The target was a glutaredoxin domain-containing protein from Virgibacillus sp. SK37, or possibly one domain of it.

Target sequence: MLIYISEDNKDCKKLMKQMDEWKVPYEVRNVTENSKYKNELQEKGVYGTPATYIGKEPNAILGFQKEKIRSSLGLADTNLNHSKTYSSQ

The binder was a nanobody of 123 residues, numbered sequentially rather than by an antibody scheme.

Starting sequence: QVQLQESGGGLVQAGGSLRLSCAASERLSRTSTVGWFRQAPGREREFLAQIRLLFGLKYYAESVKDRTTISRDNAKNTVYLEMNNLNADDTGIYFCAAALTAASRLEEYYDYWGQGTQVTVSS

Predicted structure:
């Protein structure tokens, strides 16, 4: 899972925090820190962050689309199987 | 090459506190994650805490979250681990590690490791 992010972006922070809560490993490319990453996105026709690439899927998930990301990662079955309410995770 | 050096280990009394430092030989990228691990004698290395330098996002292992704090000082390229209410089970070698672009609790995602610092809790 690869996430392009920019600094001072609230949705980037929310997305990273949610991936941490789901215990999903990911890599980050900071377009604010390195213009190479901004150029990489623009060459793909992407002009915003966060932009999330999962597996071999060529198209990014744009913005903090929590449920679309969850579905693409296959996490929904794990969460549903354990409980509707967790007190100790 | 980034080199990490832990310090602040030693002998601590039960019920006491520790404050460990992890100094990096150079400034880490904001996309870096710094983690703390420990290894008790005869046990596997276990994750304790991590901080993502971007946004300062912190995560703690459930077993220690109520008495542990991870923090950073960017001016000194240093990450700190504080742990209170120590007991004999906290005895072991404490390691800091850095992942330059990855974020995970699994040690195989960490690129650079310190040599470790011994913490011994006496009763």
């Amino acid at each position: 899972m690869l996430i392009y992010i920019s600094e001072d972006n609230k949705d980037c922070k929310k997305l990273m925090k949610q991936m941490d809560e789901w215990k999903v490993p990911y890599e980050v490319r900071n377009v604010t820190e390195n213009s190479k990453y901004k150029n990489e996105l623009q060459e793909k026709g992407v002009y915003g962050t966060p932009a999330t690439y999962i597996g071999k899927e060529p198209n990014a998930i744009l913005g903090f689309q929590k449920e679309k990301i969850r579905s693409s990662l296959g996490l929904a079955d794990t969460n549903l199987n354990h409980s509707k309410t967790y007190s100790s995770q | 090459q980034v080199q990490l050096q832990e310090s602040g280990g030693g002998l601590v009394q039960a019920g006491g506190s520790l404050r460990l430092s992890c100094a990096a030989s150079e400034r880490l990228s904001r996309t870096s994650t710094v983690g703390w691990f420990r290894q008790a004698p005869g046990r596997e290395r276990e994750f304790l805490a991590q901080i993502r330098l971007l946004f300062g996002l912190k995560y703690y292992a459930e077993s220690v979250k109520d008495r542990t704090t991870i923090s950073r000082d960017n001016a000194k390229n240093t990450v700190y681990l504080e742990m209170n209410n120590l007991n004999a089970d906290d005895t072991g070698i404490y390691f800091c590690a850095a992942a330059l672009t990855a974020a995970s609790r699994l040690e195989e995602y960490y690129d650079y490791w310190g040599q470790g610092t011994q913490v011994t809790v006496s009763s």

The site on the target combined a helical face (C12, K13, M16, K17 and D20), strand residues (I5, E27, V28 and N30) and neighbouring loops bearing E7, K23, P25, Y26 and E33. All structures and effects described here came from computation, not experiment. Each step made several substitutions in the working design, the best binder found up to that point. Substituted residues always belonged to the binder, and the partners they touched to the target.

The first step was F55L/A103L/R105F/Y109V. In CDR2, F55 lay against the target's C12, K13 and M16. In CDR3, A103 shared a backbone hydrogen bond with Y26, R105 touched K23, and Y109 rested on P25. For predicted binding, the combination was harmful, and no reliable pose emerged. Leucine may have covered the helix less fully than the aromatic ring had.

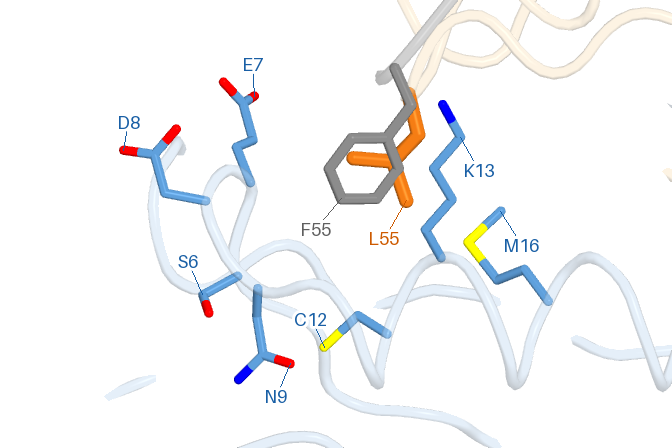
F55L near target C12, K13 and M16, with the old side chain gray, the new one orange and target residues blue. Throughout, dashed lines are the polar contacts of just the one model drawn; the text goes by what most predictions agree on, which may be fewer bonds.

S29A/T31H/R52K/L54F altered CDR1 and CDR2. S29 had hydrogen-bonded to E33, T31 had touched V28 and N30, and L54 had nestled against I5, E7 and M16. R52 had contacted M16, paired with D20 and hydrogen-bonded to Y26. The variant's predicted binding was weaker than the working design's, and its placement was uncertain. A lost hydroxyl at 29 or crowding by the new rings could have contributed.

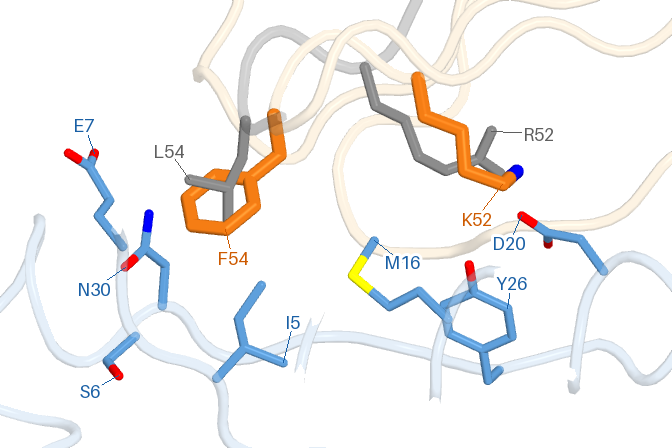
L54F and R52K among target I5, E7, M16, D20 and Y26.

S29Y/T31V/A103S replaced three small residues, which faced E33, the V28 and N30 pair, and Y26, respectively. The set counted as a predicted loss, with no dependable geometry. Tyrosine may have been too long to reproduce serine's hydrogen bond.

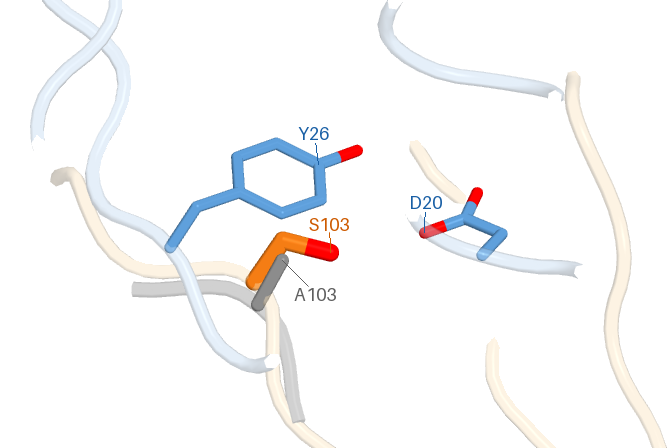
A103S beside target D20 and Y26.

S29R/L54S/T101H again changed the E33 partner and the leucine against I5 and M16. It also replaced T101, which hydrogen-bonded to E27 and, backbone to backbone, to V28. The effect on modelled binding was unfavourable, and the complex was poorly defined. Serine would have offered the nonpolar patch little in place of leucine.

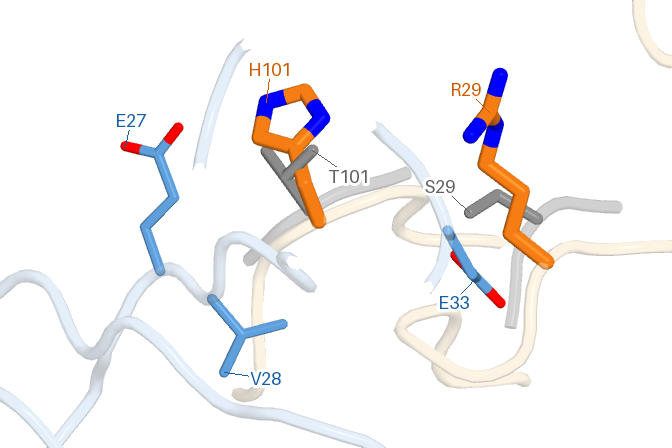
T101H and S29R with target E27, V28 and E33.

In S29R/R30Y/A103I/R105E, the original residues had met E33, E7, Y26 and K23, with R30 forming a salt bridge to E7. Binding was predicted to fall below that of the working design. Arginine at 29 and glutamate at 105 nominally complemented the target's charges, but without a credible pose neither pairing could be established.

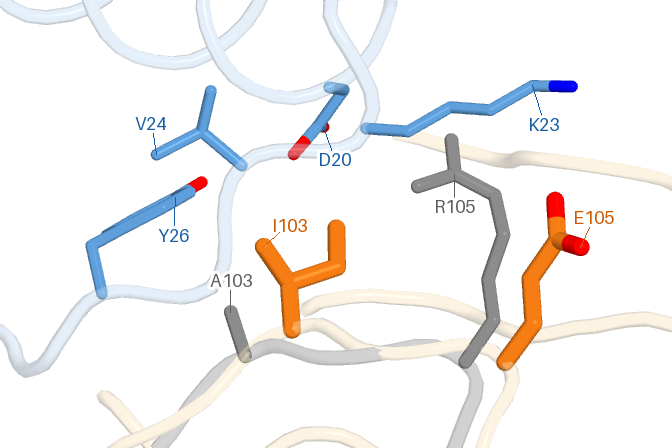
A103I and R105E near target K23 and Y26, overlaid on the earlier design's pose.

F55L/T101V/A102S changed the ring on the helix, the threonine bonded to E27 and V28, and an alanine that only grazed Y26 and E27. This was a setback for predicted binding, and the model settled on no clear arrangement. Reduced helix coverage was again a possible cause.

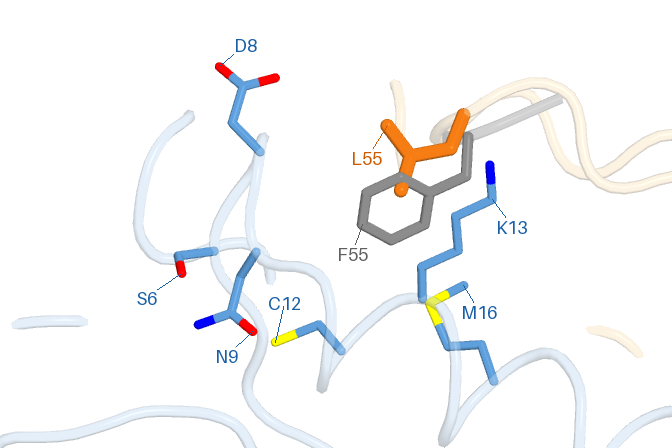
F55L by target C12, K13 and M16, superimposed on the earlier design's pose.

F55L/Y59L/T101I/S104L put aliphatic side chains at four positions. F55 and T101 had engaged the helix and strand, Y59 had brushed K23, and S104 had touched P25. The substitutions were detrimental to computed binding and left the orientation in doubt. Added grease apparently could not replace the original shapes and polar groups.

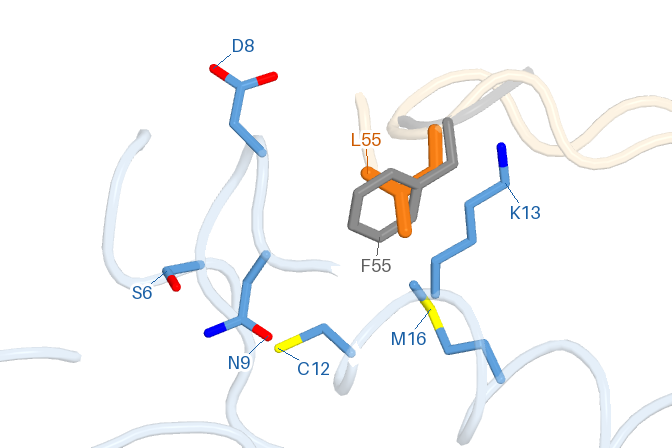
F55L facing target C12, K13 and M16.

R52L/L54F/S104T replaced the arginine linking D20 and Y26, the leucine against I5 and M16, and the serine beside P25. Expected binding was poorer than the working design's, with no trustworthy pose. Leucine at 52 could supply neither a salt bridge nor a side-chain hydrogen bond, a plausible but unisolated cause.

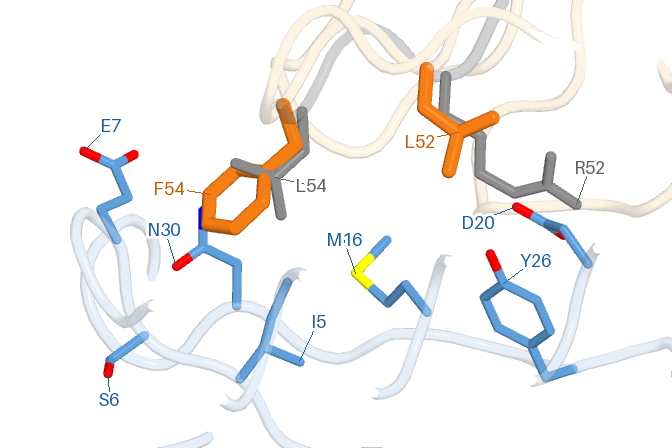
L54F and R52L with target I5, M16, D20 and Y26.

R30L/L54P/L57Y changed the arginine paired with E7 and both CDR2 leucines. L54 had touched I5, E7 and M16, while L57 had lain along K13, M16 and K17. The variant lost ground in predicted binding and could not be placed reliably. Tyrosine may have fitted the helix less well than leucine.

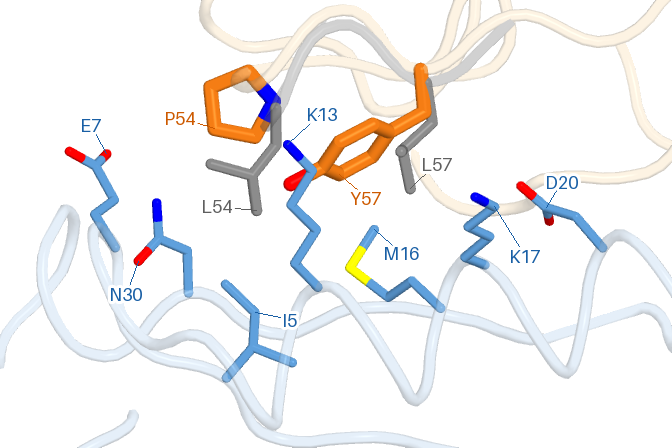
L57Y and L54P near target I5, K13, M16 and K17, laid onto the earlier design's pose.

T31S/F55G/A103S/Y109F made modest changes beside V28, Y26 and P25, and removed the side chain that covered C12, K13 and M16. For modelled binding, the step was damaging. No firm pose resulted, but glycine at 55 would probably have left the helical patch bare.

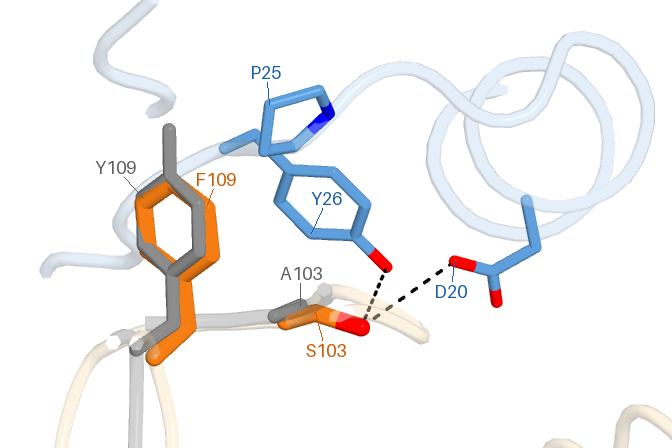
A103S and Y109F beside target D20, P25 and Y26.

L54R/L57M/R105S/Y109S exchanged the two leucines flanking the target's M16 and shortened the residues touching K23 and P25. Predicted binding was weaker than the working design's, and the interface was unresolved. Arginine at 54 might have reached E7, but would also have brought a charge close to nonpolar I5 and M16.

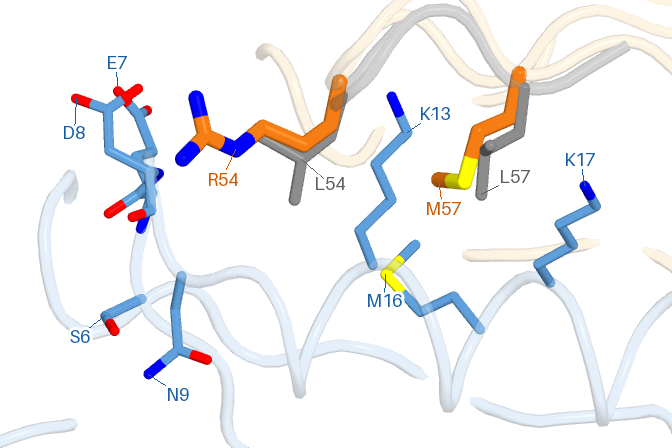
L57M and L54R near target E7, K13, M16 and K17, shown on the earlier design's pose.

R52K/T101V/R105L changed the residue contacting M16, D20 and Y26, the threonine bonded to E27 and V28, and the arginine beside K23. The result was about neutral for predicted binding, and the working design was retained. K52 kept the D20 salt bridge and still touched Y26, though the hydrogen bond to Y26 and the M16 contact were gone. V101 merely skimmed the strand, and L105 still met K23. This suggested that lysine could supply the charge at 52, and that the bonds made by T101 were dispensable.

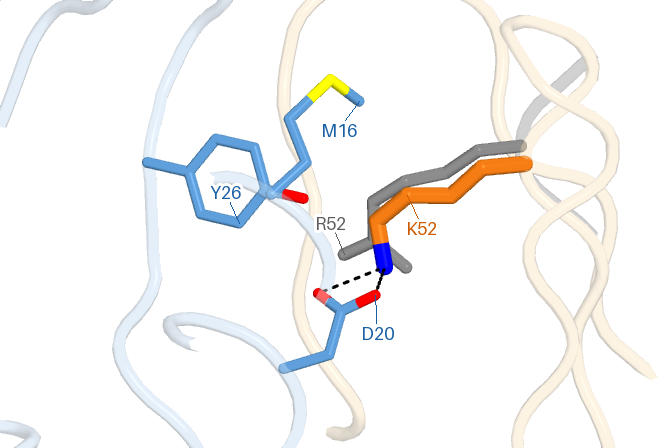
R52K with target M16, D20 and Y26.

L54Y/F55Y/R105K placed tyrosines where leucine and phenylalanine had covered I5, C12 and M16, and lysine where arginine had touched K23. The effect on computed binding was adverse, with no convincing pose. Extra bulk and hydroxyl groups may have suited this largely nonpolar patch poorly.

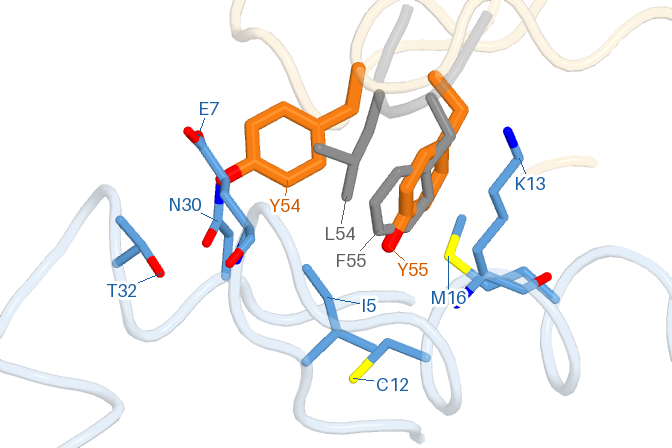
F55Y and L54Y near target I5, C12, K13 and M16, overlaid on the earlier design's pose.

F55L/Y59H/A103W/Y109L altered the helix-facing ring, the tyrosines near K23 and P25, and the alanine against Y26. The variant was predicted to bind less well than the working design, and its position remained uncertain. Tryptophan may have been too large for a position so near the target's backbone, although F55L was again a suspect.

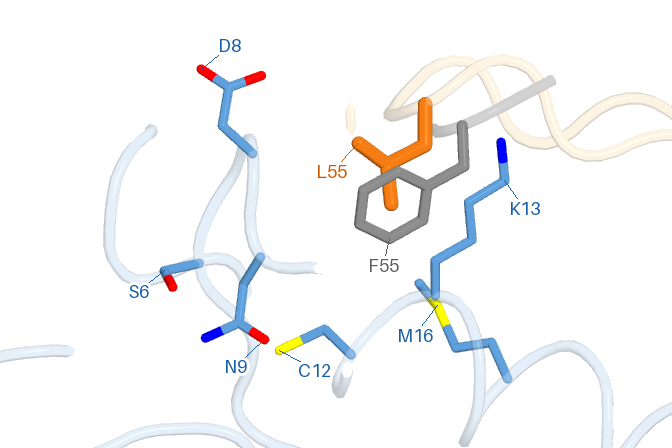
F55L alongside target C12, K13 and M16.

R30N/L54P/Y59F/Y109H replaced the salt-bridge partner of E7, the leucine against I5, E7 and M16, and the tyrosines near K23 and P25. Predicted binding came out roughly even, and nothing was carried forward. The binder's N30 hydrogen-bonded to E7 and gained a backbone-mediated bond to E33. P54 kept I5 and E7 but lost M16, while F59 and H109 made only glancing contacts. The new bonds may have offset the losses, and evidently neither R30 nor L54 was indispensable.

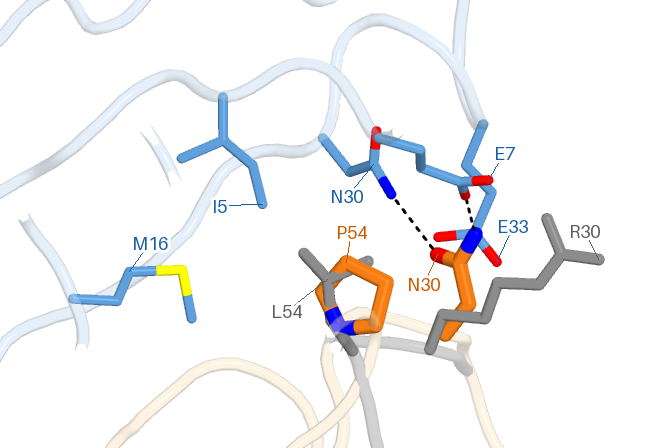
L54P and R30N with target I5, E7, M16, N30 and E33.

In R30I/T31N/A103G/L106K, R30 had paired with E7, T31 had leaned on V28 and N30, A103 had bonded to the Y26 backbone, and L106 had made no lasting contact. For predicted binding the step was beneficial, and this variant became the working design.

I30 touched E7 without a salt bridge, and N31 hydrogen-bonded to the target's N30 and E33. Neither G103 nor K106 held a steady contact. Elsewhere, T101 lost its bonds to E27 and V28, and Y109 left P25. The amide at 31, able both to donate and to accept hydrogen bonds, plausibly suited its polar neighbours, and glycine may have let CDR3 relax. No substitution was tested alone, however, and the contacts only partly explained the gain.

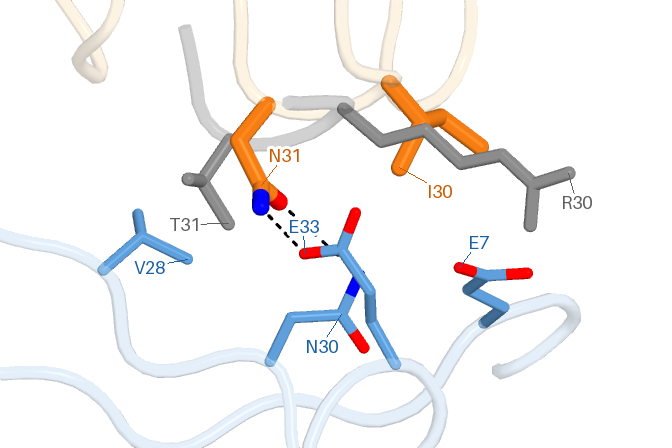
T31N and R30I beside target E7, V28, N30 and E33.

R52K/A99R/A102S was made on this new background. R52 had contacted D20, with a salt bridge, and hydrogen-bonded to Y26. A99 had no stable partner, and A102 lightly touched Y26 and V28. Predicted binding was far stronger than the working design's, and all three substitutions were carried forward.

The pose shifted. K52 kept the salt bridge and hydrogen bond, S102 settled against V28, and R99 made no persistent contact. The binder's F55 now reached I5, and S104 lay against Y26 with a backbone-to-backbone hydrogen bond, while the S29 bond to E33 and the R105 contact with K23 disappeared. R52K and A102S had each appeared earlier in variants that did not improve, so the gain probably reflected the combination and background, which reseated CDR2 and CDR3.

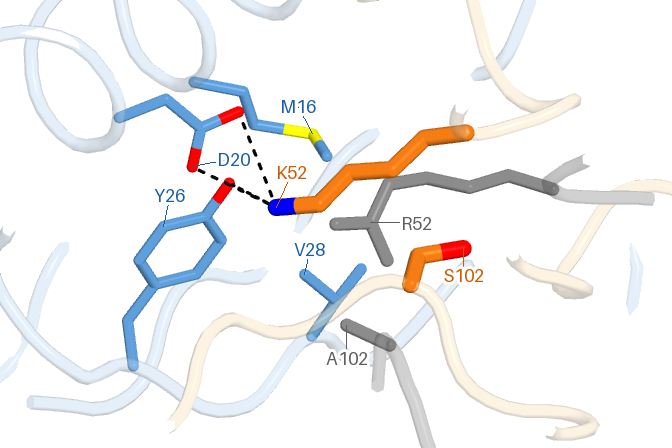
R52K and A102S with target M16, D20, Y26 and V28.

N31T/K52L/S102E/G103S changed the asparagine bonded to N30 and E33, the lysine linking D20 and Y26, the serine against V28, and a glycine that skirted Y26 to V28. This was a large loss for predicted binding, with no reliable pose, and the working design stood. The step removed two polar anchors and put a negative charge near the target's E27, any of which could have contributed.

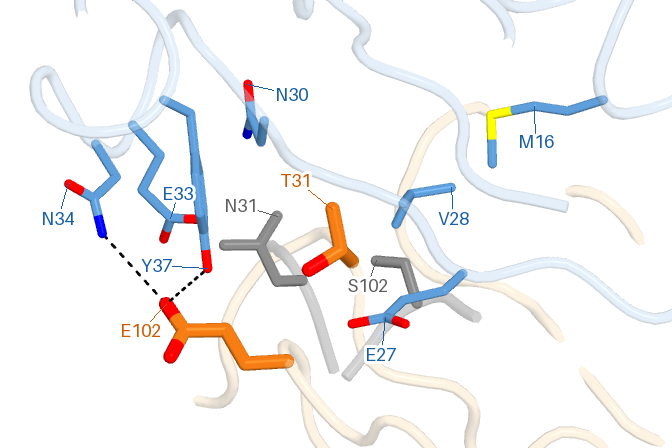
N31T and S102E near target E27, V28, N30 and E33.

The best design overall was therefore R30I/T31N/R52K/A99R/A102S/A103G/L106K. It was predicted to bind far better than the starting nanobody, although its modelled interface carried only moderate confidence.

Final sequence: QVQLQESGGGLVQAGGSLRLSCAASERLSINSTVGWFRQAPGREREFLAQIKLLFGLKYYAESVKDRTTISRDNAKNTVYLEMNNLNADDTGIYFCAARLTSGSRKEEYYDYWGQGTQVTVSS

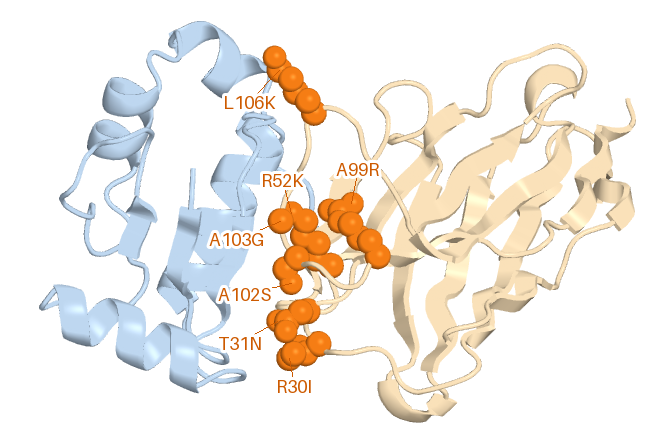
The final complex, with the target pale blue, the binder pale orange and the side chains that differ from the start as orange spheres.

The predictions favoured a hydrophobic CDR2 tip, with the binder's L54, F55 and L57 covering the target's I5 and the helix from C12 to K17. Beside it they favoured a positive side chain at 52, best realised as lysine, reaching D20 and Y26, while Y59 rested on K23. In CDR1, the best design used asparagine at 31 to bond with N30 and E33, and isoleucine at 30 sufficed against E7. In CDR3, small residues were preferred: S102 against V28, glycine at 103, and S104 bonded to D20 and the Y26 backbone. R99 and K106 had no evident role in contact.

The predictions argued against replacing F55 or L57, putting leucine at 52, placing a ring at 54, or enlarging 103. Every variant with such a change fared worse, but each carried other substitutions too, so these were tendencies rather than isolated effects.